The target is phosphopantetheine adenylyltransferase from Nitratidesulfovibrio vulgaris.

Target sequence: MDDERGKLAVYPGTFDPLTMGHVSLIRRGRQIFDRVIVAVAMDTPKTPLFSLDERVRMAEEVFADHEGITVEPFSGLLVDYAERRGANVILRGLRAVSDFEYEFQLALMNRKLKRHVQTVFLMTDYQWLYISSTIIKAAASLGGDIKGLVPDNVYRRLREKYGYPYPLNPGLALSTEADEDLPPSL

Starting binder sequence: MSKEELKKLLKLFVEYSIKYGVEEMTLIIPKDKIEVYVKDGKFYINSEDLKEFVEDEVEKTKEKLK

All structures and changes in binding described here are a computational model's predictions, not measurements.

The first mutant, Leu27→Gln, was strongly disfavored by the calculation. In the parent sequence, Leu27 sat on the binder's first strand and rested against the target's Phe121. With glutamine there, the model could not place the binder with confidence. A polar amide is probably a poor substitute for a greasy side chain beside that aromatic ring.

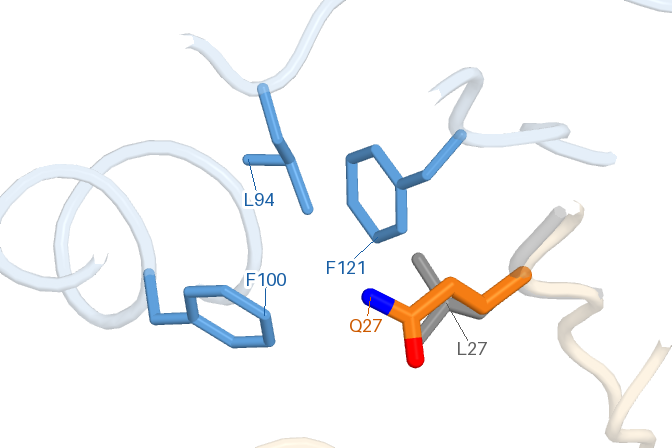
Leu27→Gln near the target's Leu94, Phe100 and Phe121, with the old side chain in gray, the new one in orange and target residues in blue. These views use one predicted model apiece and draw its polar contacts as dashes; a bond that most other predictions lack is treated as absent in the text.

With Glu23→Pro + Thr26→Val + Glu35→Tyr, the modelled interface deteriorated. The binder's Glu23, in a loop, and Glu35, on the second strand, gave up their salt bridges to the target's Arg115 and Arg5. Tyr35 leaned on the target's Met1 instead, while Val26 lost that contact but kept its backbone pairing with Phe121. The missing charge pairs are a plausible cause, though the swaps were not tested separately.

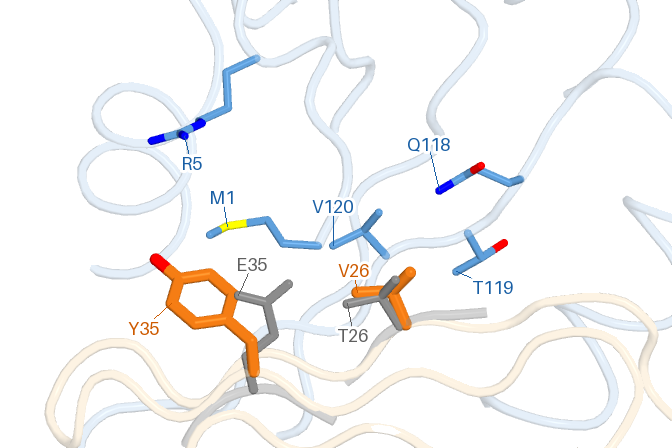
Thr26→Val and Glu35→Tyr, shown with the target's Met1, Arg5, Gln118, Thr119 and Val120.

Leu27→Asn made the modelled interface deteriorate sharply. As with glutamine, the leucine's contact with the target's Phe121 gave way to a complex with no reliable arrangement. Asparagine is close to leucine in size, which suggests that this strand position needs hydrophobic character as well as bulk.

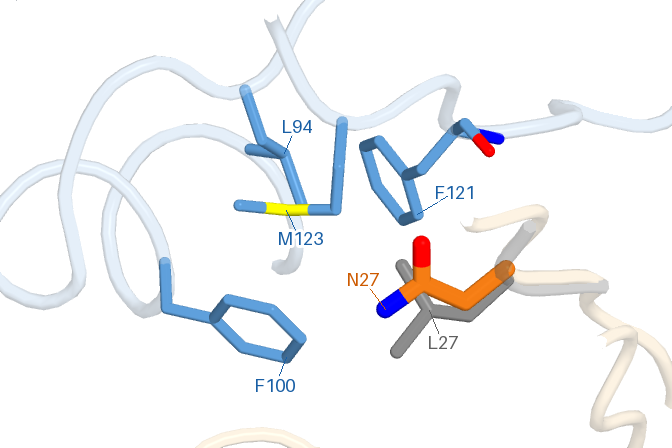
Leu27→Asn among the target's Leu94, Phe100, Phe121 and Met123.

The calculation was essentially indifferent to Tyr16→Leu. On the binder's first helix, Tyr16 had lain against the target's Glu101 and Phe104 and hydrogen-bonded to the glutamate. Leucine touched both, and Phe100 too, but could not make the hydrogen bond. The binder's Lys19 and Tyr20 picked up a salt bridge and a hydrogen bond to Glu101, perhaps making up the difference. The parent sequence was kept.

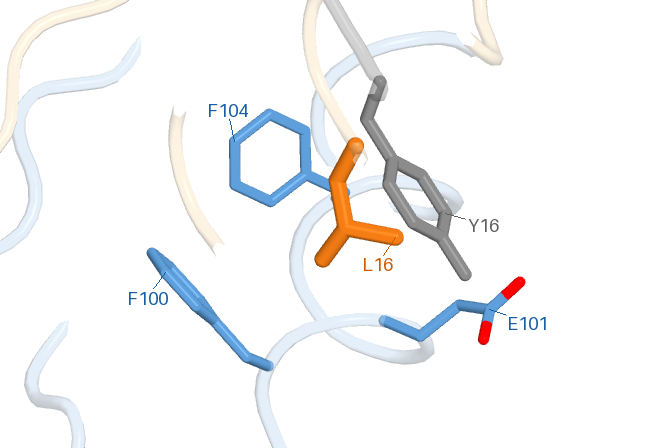
Tyr16→Leu beside the target's Phe100, Glu101 and Phe104.

Lys31→Glu was favored by the calculation and became the new parent sequence. The lysine, in the loop after the binder's first strand, had only grazed the target's Asp125. Glutamate settled against Asp125 and Tyr126 and hydrogen-bonded to the backbone of Tyr126. This put two negative charges close together, normally a penalty, so the hydrogen bond and closer fit presumably outweighed the repulsion.

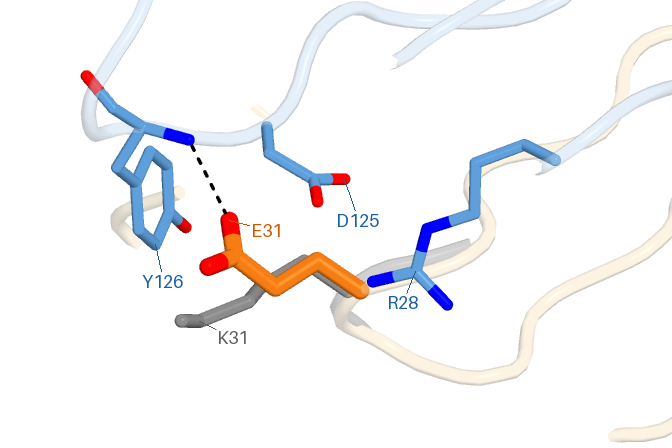
Lys31→Glu with the target's Arg28, Asp125 and Tyr126.

The modelled interface deteriorated under Leu12→Asn + Thr26→Asn + Glu35→Val. Asn12, on the binder's first helix, still met the target's Phe100, and Asn26 kept the threonine's contacts along the strand. Val35 lost touch with the target's Met1, and the binder's Lys8 came away from Val97. Setting a polar amide against Phe100 may have been costly, but the blame cannot be assigned to one swap.

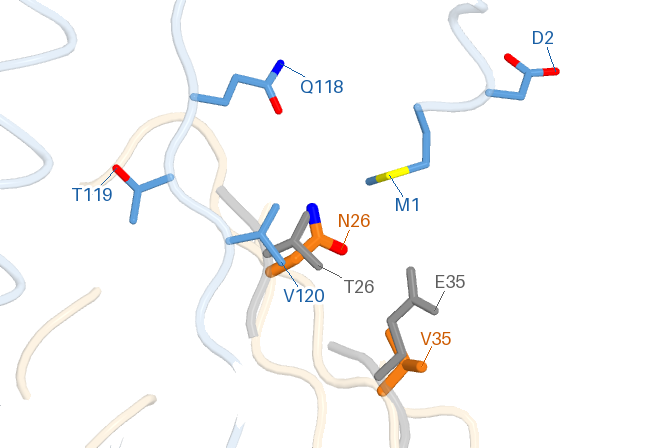
Thr26→Asn and Glu35→Val near the target's Met1, Asp2, Gln118, Thr119 and Val120.

Ser17→Phe was disfavored. The small serine on the binder's first helix had hardly reached the target's Phe104, whereas phenylalanine pressed against it. Elsewhere, the binder's Glu35 and Tyr37 lost contact with the target's Met1. The added ring may have nudged the binder out of position, costing more than the local contact was worth.

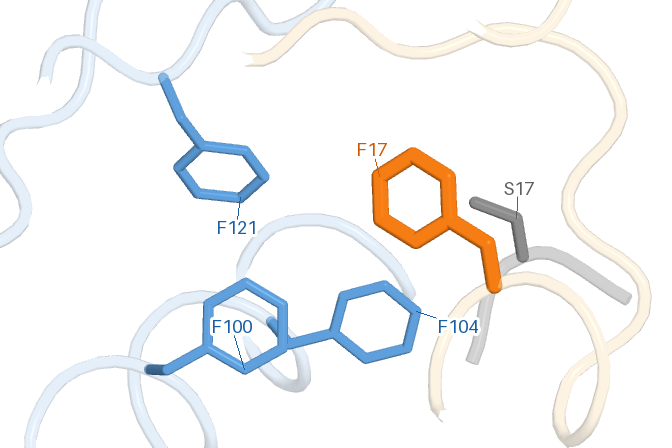
Ser17→Phe alongside the target's Phe100, Phe104 and Phe121.

For Phe13→Tyr + Val22→Trp + Glu31→Ile, the modelled interface deteriorated severely. Tyr13 stayed against the target's Phe100, but the bulky Trp22, in the loop after the first helix, did not keep valine's contact with Phe104. Ile31 still touched Asp125 but lost both the packing and the hydrogen bond with Tyr126. The loops at either end of the binder's first strand thus gave something up, and either could have contributed.

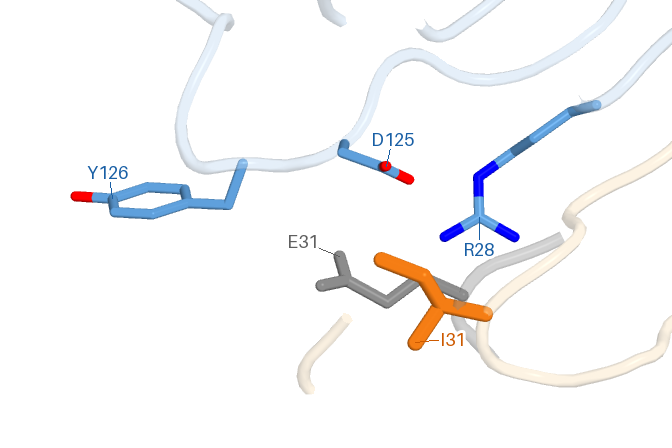
Glu31→Ile next to the target's Arg28, Asp125 and Tyr126.

Tyr16→Arg improved the modelled interface and was carried forward alongside Glu31. Like the tyrosine, arginine lay against the target's Phe100 and Phe104, but it turned the hydrogen bond with Glu101 into a salt bridge. The binder's Pro30 also regained contact with the target's Met123. Arginine seems well suited to this mixed patch, with a long stem for the rings and a positive tip for the acid. Leucine had offered only the packing and had merely broken even.

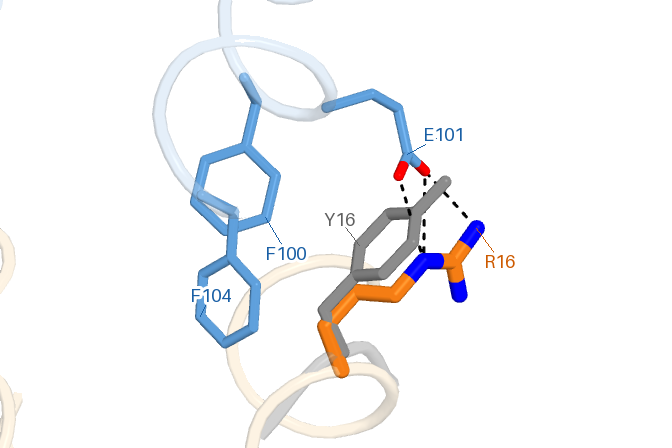
Tyr16→Arg facing the target's Phe100, Glu101 and Phe104.

The calculation disfavored Leu27→Phe. The larger side chain kept the contact with the target's Phe121 and reached Leu94 as well, but Leu9 on the binder's helix lost its hold on Phe100. The ring may have been too big to fit without displacing that helix. The setback was milder than with either amide, consistent with a site that wants a hydrophobic residue of about leucine's size.

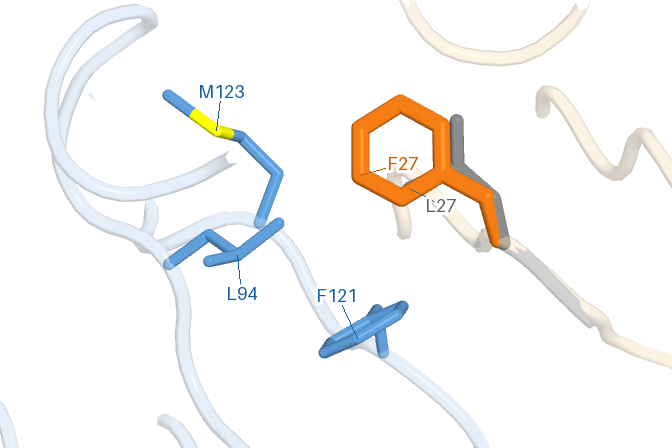
Leu27→Phe with the target's Leu94, Phe121 and Met123.

With Glu5→Trp, the modelled interface deteriorated. Near the start of the binder's first helix, the glutamate had just brushed the target's Val97, while tryptophan lay against both Val97 and Met123. Nothing was visibly lost, so the contacts do not explain this result.

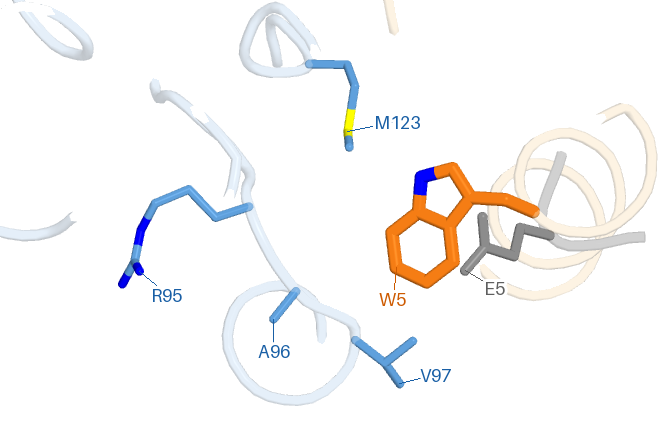
Glu5→Trp near the target's Arg95, Ala96, Val97 and Met123.

Glu31→Pro was heavily disfavored. The glutamate's contacts with the target's Asp125 and Tyr126 disappeared, and proline made no lasting ones of its own. Its side chain cannot hydrogen-bond, and a second proline directly after the binder's Pro30 may also have constrained the loop.

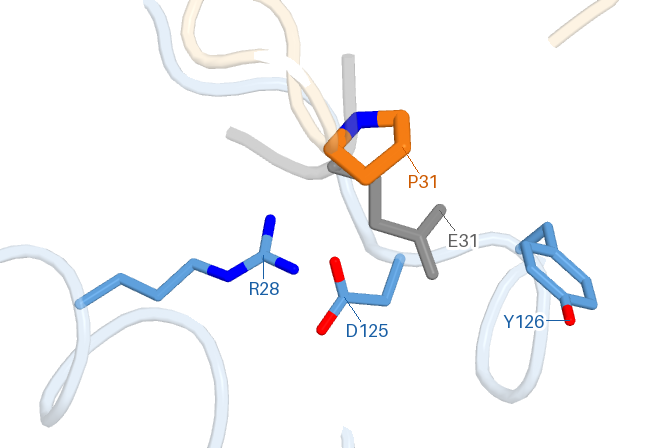
Glu31→Pro shown with the target's Arg28, Asp125 and Tyr126.

A large deterioration of the modelled interface followed Lys8→Phe + Pro30→Ser + Glu35→Ile. Phe8 touched the target's Val97, just as the lysine had. Ser30 traded proline's packing against the target's Arg28 and Met123 for a hydrogen bond to Arg28, and Ile35 gave up a salt bridge to Arg5. The binder's Ile28 and Glu31 also slipped off the target's Ile32 and Asp125, respectively. That pattern hints at a loosening around the loop once its rigid proline was gone, although the other swaps may share responsibility.

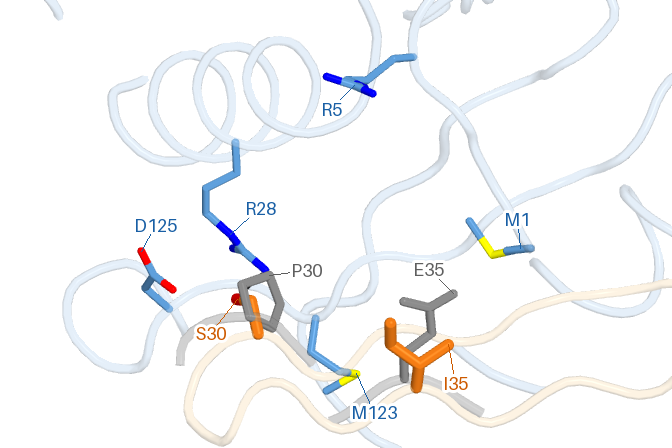
Pro30→Ser and Glu35→Ile with the target's Met1, Arg5, Arg28, Met123 and Asp125.

Glu31→Leu was strongly disfavored by the calculation. Leucine stayed against the target's Asp125 and removed the like-charge pairing, yet it lost the packing on Tyr126 and the hydrogen bond to its backbone. Lysine, isoleucine and proline had not engaged Tyr126 either, which points to that interaction as the likely source of glutamate's advantage in this loop.

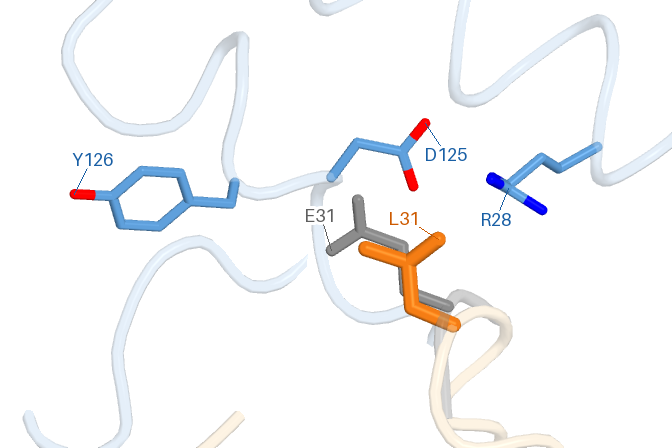
Glu31→Leu beside the target's Arg28, Asp125 and Tyr126.

The modelled interface improved with Ile18→Val + Lys19→Glu + Tyr20→His, and this mutant became the parent sequence. All three positions lie near the end of the binder's first helix, where 18 and 19 had no stable contact with the target before or after. Tyr20 had been touching the target's Leu108, and the smaller histidine met both Leu108 and Phe104, although the binder's Val22 let go of Phe104. Farther away, the binder's Met1 and Asp32 engaged the target's Tyr126, and its Leu9 reached Val97. The helix may have seated better, but no single swap can be credited.

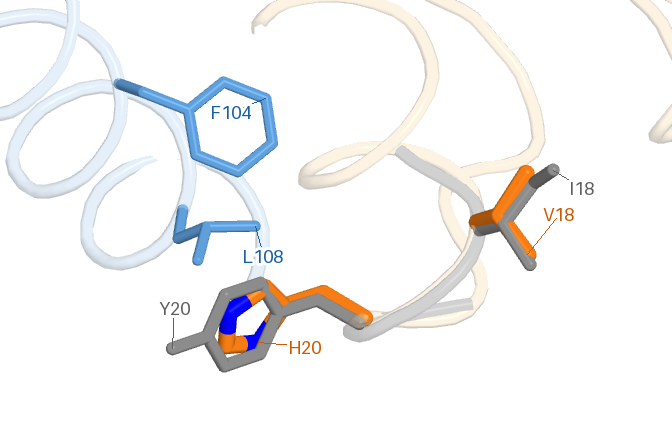
Tyr20→His and Ile18→Val with the target's Phe104 and Leu108.

That mutant was the best design overall, carrying Tyr16→Arg + Ile18→Val + Lys19→Glu + Tyr20→His + Lys31→Glu. Its interface was modelled with confidence, and the calculation favored it over the starting binder by a wide margin.

Final binder sequence: MSKEELKKLLKLFVERSVEHGVEEMTLIIPEDKIEVYVKDGKFYINSEDLKEFVEDEVEKTKEKLK

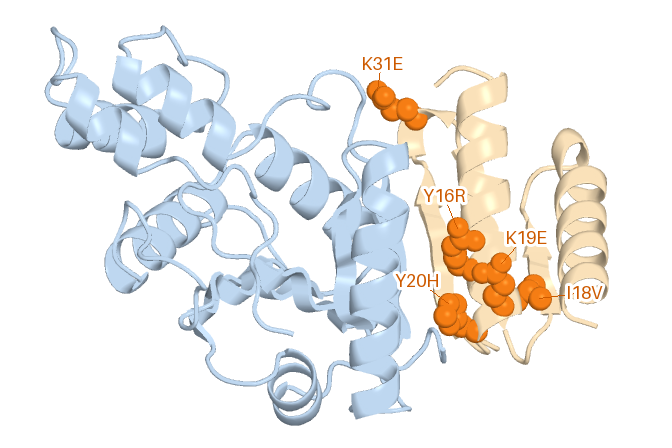
The whole final complex, with the target in pale blue, the binder in pale orange and the side chains that differ from the start as orange spheres.

For this target, the predictions favor a binder that pairs a strand with the target's own and lays a helix over the neighboring hydrophobic surface. Along the strand, the binder's Thr26 and Ile28 make backbone hydrogen bonds to the target's Thr119, Phe121 and Met123, while Met25, Leu27, Ile28 and Ile29 supply nonpolar packing. Position 27 did best as leucine, with phenylalanine disfavored and polar amides much more so.

On the helix, the binder's Leu9, Leu12 and Phe13 cover the target's Phe100. Position 16 favors arginine, which can lie on the aromatic rings and pair with the target's Glu101. His20 fits against Phe104 and Leu108, though it was only tested together with other swaps. In the loop beyond the strand, the predictions favor glutamate at 31, hydrogen-bonded to the target's Tyr126 backbone despite the nearby Asp125, and more tentatively support keeping Pro30.

The predictions argue against leucine or proline at binder position 31, and against large aromatics at 5, 17 and 27, each of which added contact with the target and still left the modelled interface worse.